Q: What surface does this nanobody cover on its target, an AlpA family phage regulatory protein from Enterobacteriaceae?
Target sequence: MTPEFISLDQAAAHFGISRSSIYNARRWHRPLFPRPVSLSIDRKHEYRFAELSEFLQNVAGDLLAKANAKREAAK
Starting nanobody: EVQLVESGGGLVQPGGSLRLSCTTSTSISSFSAVGWYRQAPGKQRELVASIFSRGGTAYADSMKGRFTISRDNARNTVFLEMNNLTTEDTAVYYCNAFTLDEDGNPDAYWGQGTQVTVSS

Folding the sequences together gives this model.
Amino acid sequence: MTPEFISLDQAAAHFGISRSSIYNARRWHRPLFPRPVSLSIDRKHEYRFAELSEFLQNVAGDLLAKANAKREAAK
Amino acid sequence: EVQLVESGGGLVQPGGSLRLSCTTSTSISSFSAVGWYRQAPGKQRELVASIFSRGGTAYADSMKGRFTISRDNARNTVFLEMNNLTTEDTAVYYCNAFTLDEDGNPDAYWGQGTQVTVSS
């Protein structure tokens, strides 16, 4: 199941990688990181899943592949 | 020990071009990303371009269309082609290799930097 919008915490769970992986990928490549869908001062930022996925596939692609392989092996 | 060696910097006139090279002591594909950062006097170091282990490339917005990153995996070399240079491009350019382990811990390796000076 692929949501249209996702938070960073939800993305960590979705891809099976740590929150630290996402935060450090962002920190080292901040100009490439997607903008949030809407600015809510008092709410979690959400991102378009396609944009966040593309960023993570580039910066952390090997990590995402390893996480997916582990999920498939556990079936 | 990971070592990065930059070359190709120098003095160039506005509108000119330069090609930077970064040779790594280990396979480029062993890193999550290899790329270029630059730092002008009195400014923070900023990302210019990256090439990722899986082949994708990305550029900071101000560099799009003028700079091209590429790699030669057989020679462990990453290139930055810089075209239509202006005085605003004057900076020390650093090669960076970045990796992310399975726990999310980052490692980064830097070259010594190569000076690019754009002046008439």

A: It covers a mostly helical surface, spanning target Ser18 to Leu32 and Asn58 to Lys70. Numbering is sequential along each chain, with no antibody scheme. All structures and effects here are predictions, and none rests on measured binding.

Q: What happens to the nanobody with glutamine in place of Ser32, aspartate in place of Phe52, lysine in place of Arg54 and tyrosine in place of Glu102?

A: Predicted binding is greatly reduced, and no reliable pose emerges. Originally, Phe52 in CDR2 rests against target His29, Asn58 and Val59, while Arg54 forms a salt bridge with target Asp62, and Glu102 with target Lys66 and Lys70. Losing a ring and disturbing charge pairs could both matter.

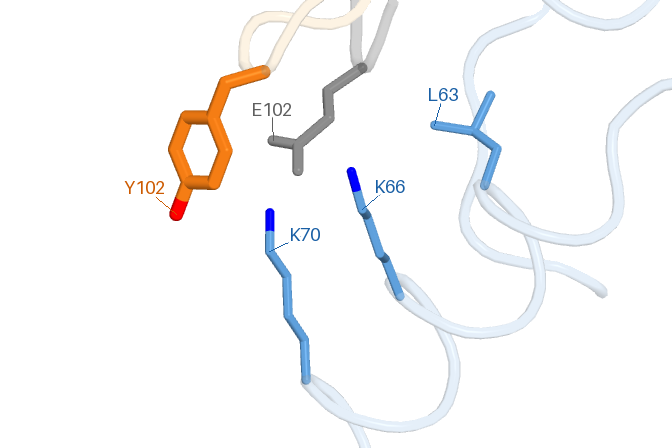
Tyrosine in place of Glu102, overlaid on the earlier pose near target Leu63, Lys66 and Lys70, with the old side chain gray, the new orange and target residues blue. Dashes in these pictures mark polar contacts in a single prediction; the text follows the consensus of the predictions, so the two can differ.

Q: And glycine in place of Ala58, in CDR2?

A: This is predicted to be beneficial, and becomes the best design so far. Alanine's methyl leans on target Leu32. Glycine hardly reaches it, but the binder's Phe52 now does, so removing the methyl may let the ring settle closer.

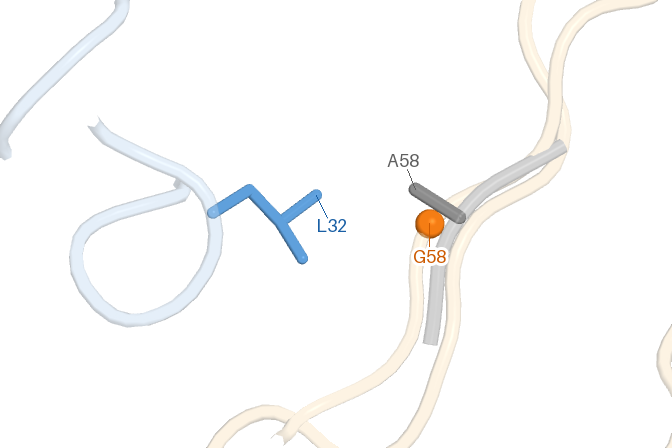
Glycine in place of Ala58, beside target Leu32.

Q: Keeping that, what about tyrosine in place of both Phe52 and Phe98, phenylalanine in place of Leu100 and leucine in place of Gly104?

A: The variant scores far below the best design so far, with no dependable pose. In CDR3, Phe98 ordinarily lies against target Trp28 and His29, Leu100 meets target Ser21 and Leu63, and Gly104's backbone hydrogen-bonds to target Asn24. Every mutation adds bulk, so crowding is plausible.

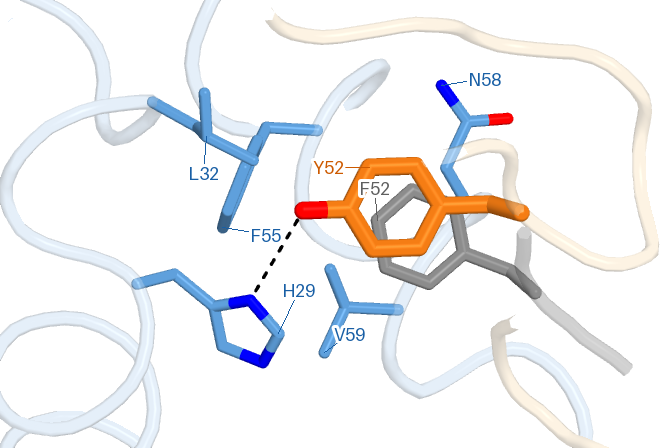
Tyrosine in place of Phe52, with target His29, Leu32, Asn58 and Val59.

Q: What does arginine in place of Phe98 do alone?

A: It is predicted to impair binding severely, and the pose becomes uncertain. A flexible, charged chain probably cannot replace a nonpolar ring against target Trp28 and His29.

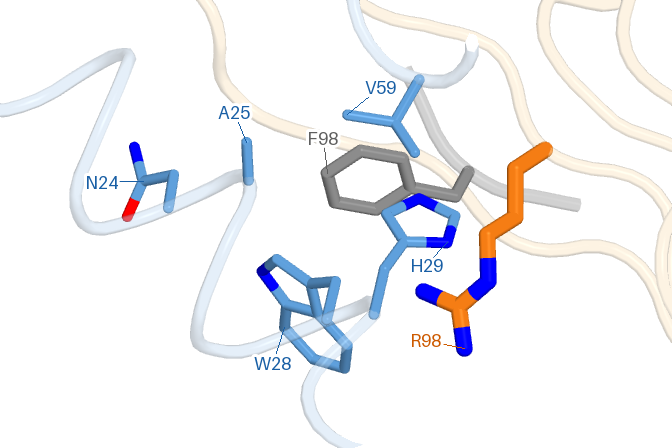
Arginine in place of Phe98, near target Trp28, His29 and Val59.

Q: How about tyrosine in place of Phe98, phenylalanine in place of Leu100, glycine in place of Asp101 and arginine in place of Pro106?

A: The modelled interaction gets much weaker. Tyr98 hydrogen-bonds to target His29 but loses Trp28. Phe100 trades target Ser21 for Ala25 and Ala60, and Arg106 meets target Trp28 where proline met Asn24. The binder's Ser32 gains a hydrogen bond to target Asp62, while Arg54 loses its salt bridge. The new contacts apparently fail to compensate.

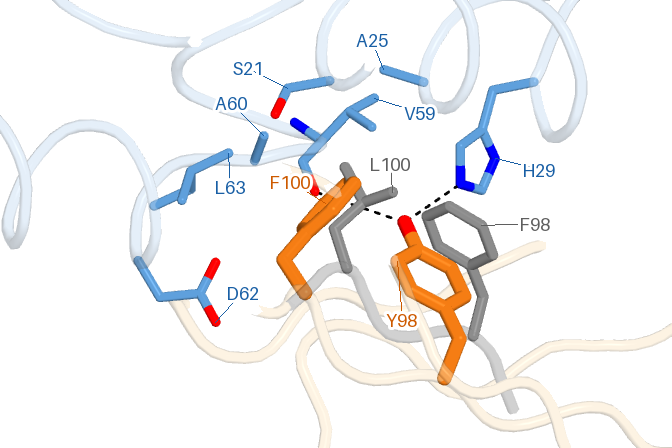
Phenylalanine in place of Leu100 and tyrosine in place of Phe98, near target Ala25, His29, Ala60 and Leu63.

Q: And asparagine in place of Gly56, in CDR2?

A: Predicted binding is essentially unchanged, so glycine stays. The amide adds a hydrogen bond to target Asn58, which glycine only grazes. The binder's Arg54 also bonds to Asn58 but leaves target Asp62, and its Asp103 loses a backbone bond to target Ser18. Gains and losses seem to cancel.

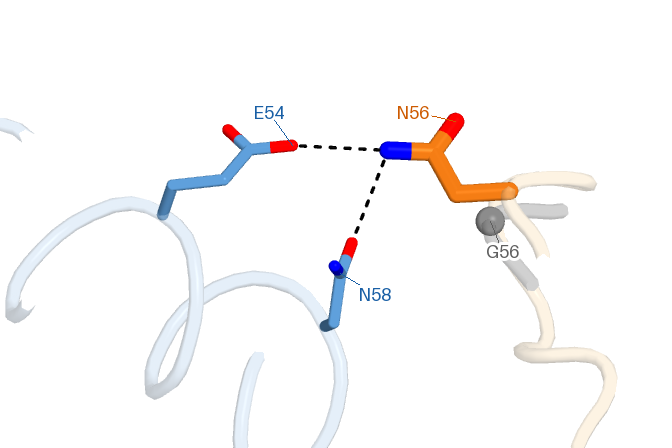
Asparagine in place of Gly56, with target Glu54 and Asn58.

Q: What of aspartate in place of Phe52, glutamate in place of Tyr59 and methionine in place of Phe98?

A: The combination is predicted to be strongly deleterious and yields no trustworthy pose. The binder's Tyr59 is marginal to the interface, so losing both phenylalanine rings around target His29 seems the likelier cause.

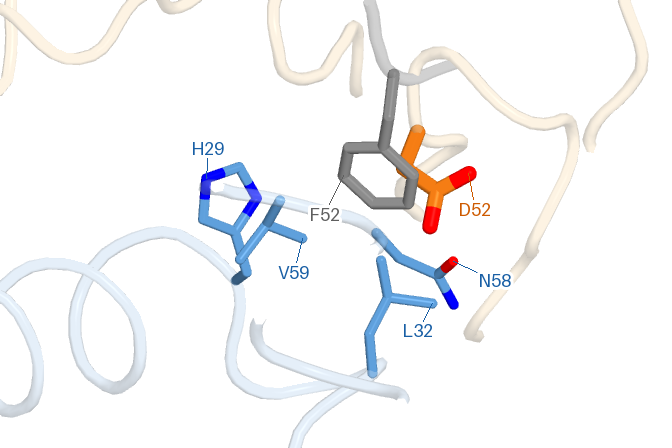
Aspartate in place of Phe52, near target His29, Leu32, Asn58 and Val59.

Q: What about asparagine in place of Glu102, in CDR3?

A: It is predicted to be neutral and is not carried forward. One hydrogen bond to target Lys66 replaces the salt bridges to Lys66 and Lys70 and the contact with Leu63. Those charge pairs evidently add little, perhaps because water competes for them.

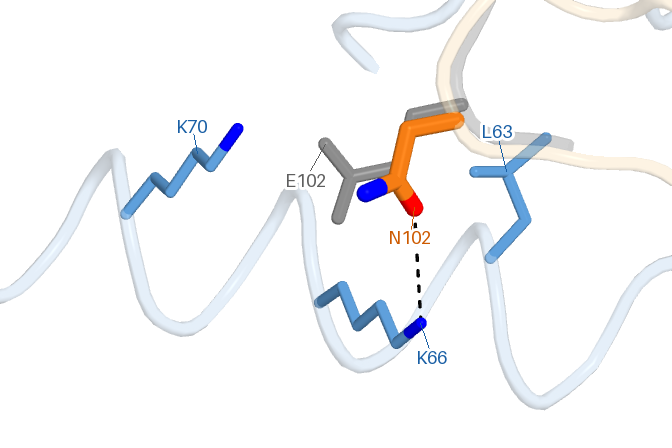
Asparagine in place of Glu102, with target Leu63, Lys66 and Lys70.

Q: And tyrosine in place of Arg54, tryptophan in place of Glu102 and phenylalanine in place of Ala108?

A: Predicted binding is sharply reduced, with no credible pose. Large rings replace two charged residues and a methyl that touches target Trp28. They may not fit, though no single mutation can be blamed.

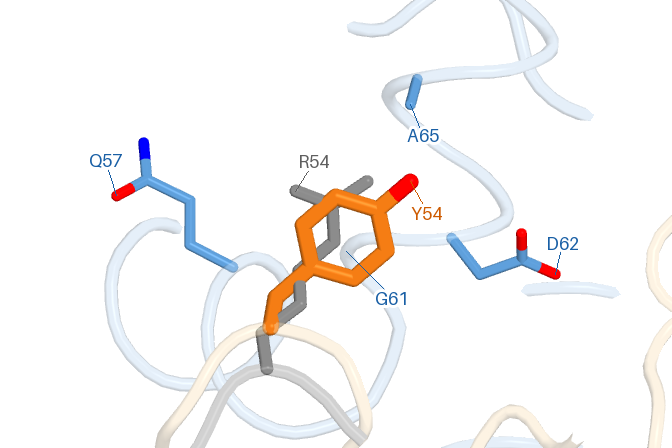
Tyrosine in place of Arg54, near target Gly61 and Asp62.

Q: How does the binder fare with asparagine in place of Gly58, serine in place of both Phe98 and Ala108, and isoleucine in place of Leu100?

A: It scores far below the best design so far and cannot be placed reliably. Both serines remove nonpolar surface from beside target Trp28, while the binder's Asn58 may fill the room glycine leaves near target Leu32.

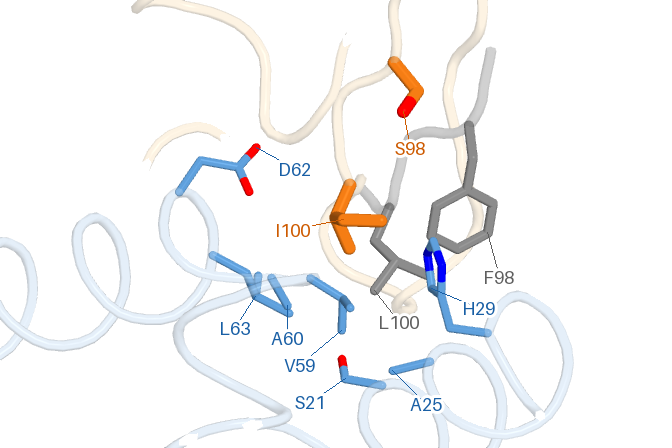
Isoleucine in place of Leu100 and serine in place of Phe98, near target Ser21, His29 and Leu63.

Q: What about asparagine in place of Ser53, isoleucine in place of Gly58, proline in place of Asn96 and leucine in place of Phe98?

A: The modelled interaction gets far weaker, leaving the pose unresolved. Of these residues, only Phe98 has substantial target contact. Losing its ring may suffice, although proline could also distort the base of CDR3.

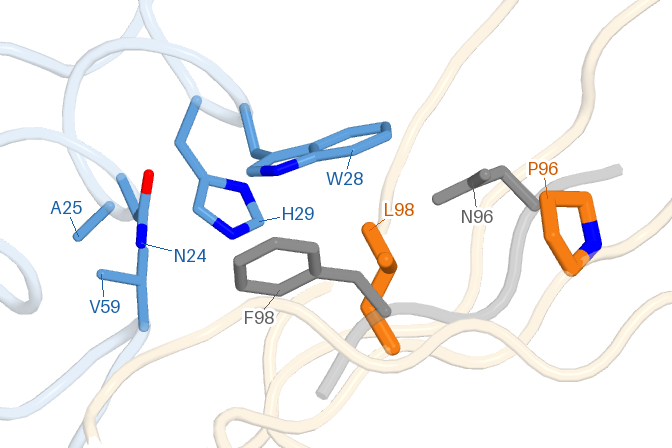
Leucine in place of Phe98 and proline in place of Asn96, near target Trp28 and His29.

Q: And serine in place of Ala33, with isoleucine in place of both Asp101 and Ala108?

A: Predicted binding is improved, making this the best design so far. Ser33 in CDR1 hydrogen-bonds to target His29, which alanine only brushes. Ile108 offers target Trp28 a larger nonpolar side chain, while position 101 stays peripheral. The binder's Leu100 also gains target Asn24 and Ala60, and Glu102 takes over from Asp103 in bonding to target Ser18. Ser33 and Ile108 are plausible contributors, but neither is isolated.

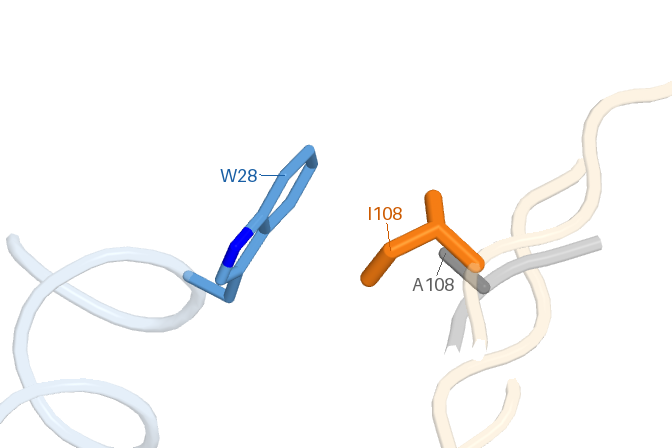
Isoleucine in place of Ala108, beside target Trp28.

Q: From there, what about tyrosine in place of Phe52, histidine in place of Arg54, threonine in place of Leu100 and leucine in place of Glu102?

A: These mutations are predicted to impair binding greatly, and no convincing pose remains. Threonine may be too short to span target Ser21 to Leu63 as Leu100 does. Arg54's salt bridge and Glu102's hydrogen bond are also at stake.

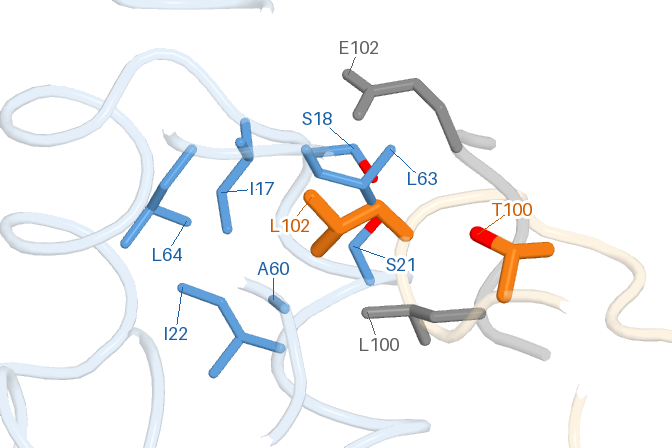
Leucine in place of Glu102 and threonine in place of Leu100, overlaid on the earlier pose near target Ser18, Ser21 and Leu63.

Q: What about asparagine in place of Ser32, Arg54 and Gly56, with aspartate in place of Ile101?

A: This variant scores above the best design so far and replaces it. Asn32 in CDR1 hydrogen-bonds to target Asp62 and the backbone of Val59, where serine makes only faint contact. Asn54 gives up arginine's hold on target Gly61 and Asp62 and joins Asn56 in bonding to target Asn58. The restored Asp101 stays peripheral, and Phe98 gains target Val59. Since Asn56 alone is predicted to be neutral in an earlier design, the benefit may come from Asn32 or the amides working together.

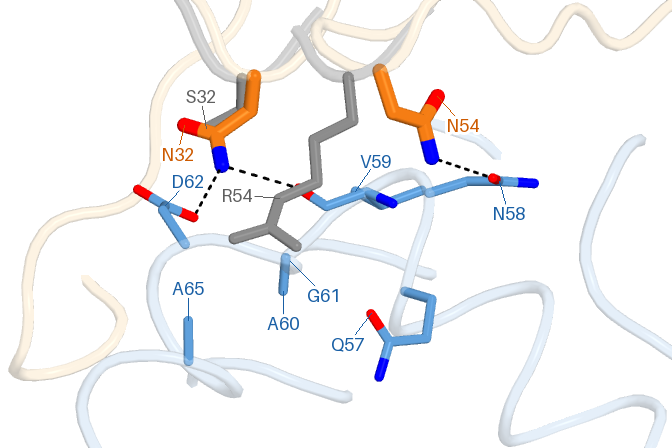
Asparagine in place of Arg54 and Ser32, near target Asn58, Val59 and Asp62.

Q: On that design, what does tyrosine in place of Phe98 do alone?

A: It is predicted to be strongly deleterious. The ring still meets target Trp28 and His29, and its hydroxyl bonds to the backbone of target Val59. However, the binder's Ser33 fits less closely against His29, and Leu100 loses target Leu63. Burying a hydroxyl may be costly, but the contacts hardly explain so large a drop.

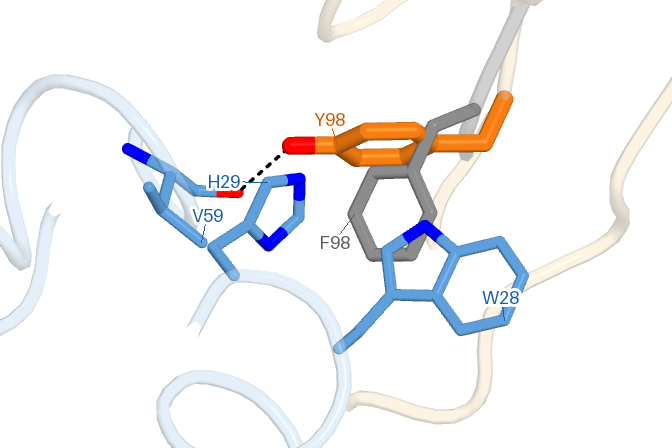
Tyrosine in place of Phe98, with the old binder overlaid on the new pose, near target Trp28, His29 and Val59.

Q: And asparagine in place of Ser50, leucine in place of Asn54 and phenylalanine in place of Gly104?

A: The modelled interaction gets much weaker. Phe104 reaches target Ile17, Ser21, Ala25, Ala60 and Leu63, but the pose shifts. Leu54 has no lasting contact, Asn50 remains marginal, and the binder's Asn32 and Ser33 lose their bonds to target Asp62 and His29. The ring may gain its contacts by displacing the nanobody.

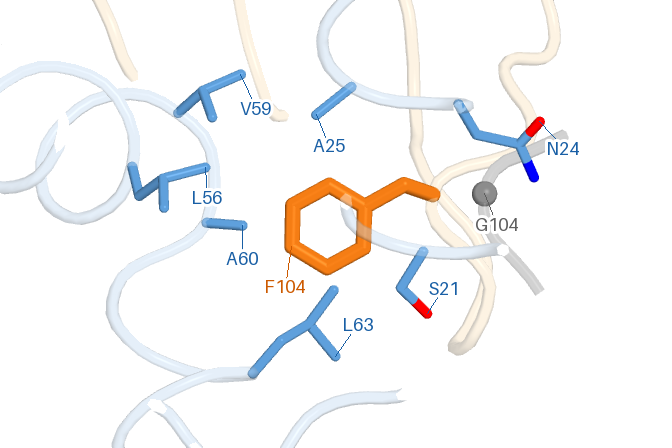
Phenylalanine in place of Gly104, with the old binder overlaid on the new pose, near target Ser21, Ala25, Ala60 and Leu63.

Q: Which design is best overall?

A: It has asparagine in place of Ser32, Arg54 and Gly56, serine in place of Ala33, glycine in place of Ala58 and isoleucine in place of Ala108. Its predicted binding is far above the starting design's, with a confidently modelled interface.
Final nanobody: EVQLVESGGGLVQPGGSLRLSCTTSTSISSFNSVGWYRQAPGKQRELVASIFSNGNTGYADSMKGRFTISRDNARNTVFLEMNNLTTEDTAVYYCNAFTLDEDGNPDIYWGQGTQVTVSS

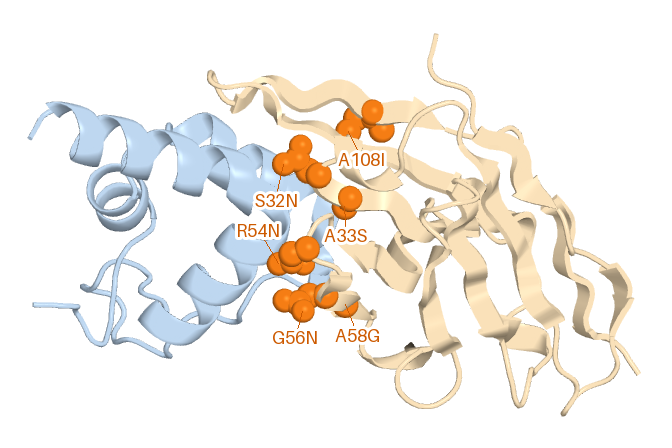
The final complex, with the target pale blue, the binder pale orange and side chains that differ from the start as orange spheres.

Q: What does this target want from a binder?

A: The predictions favor a nonpolar core around target Trp28, His29, Leu32 and Val59, supplied by the binder's Phe98, Phe52, Ile108, Leu47 and Trp110, with Tyr37 bonding to Trp28's backbone. Phenylalanine at binder position 98 is the clearest preference, since even tyrosine fares badly. Glycine at binder position 58 seems to leave useful room.

Around that core, they favor compact hydrogen-bonding side chains: the binder's Ser33 for target His29, Asn32 for target Val59 and Asp62, and Asn54 and Asn56 for target Asn58. The salt bridges look dispensable. The predictions argue against replacing Phe52 or Leu100, or adding bulk at Gly104, though those mutations appear only in combinations.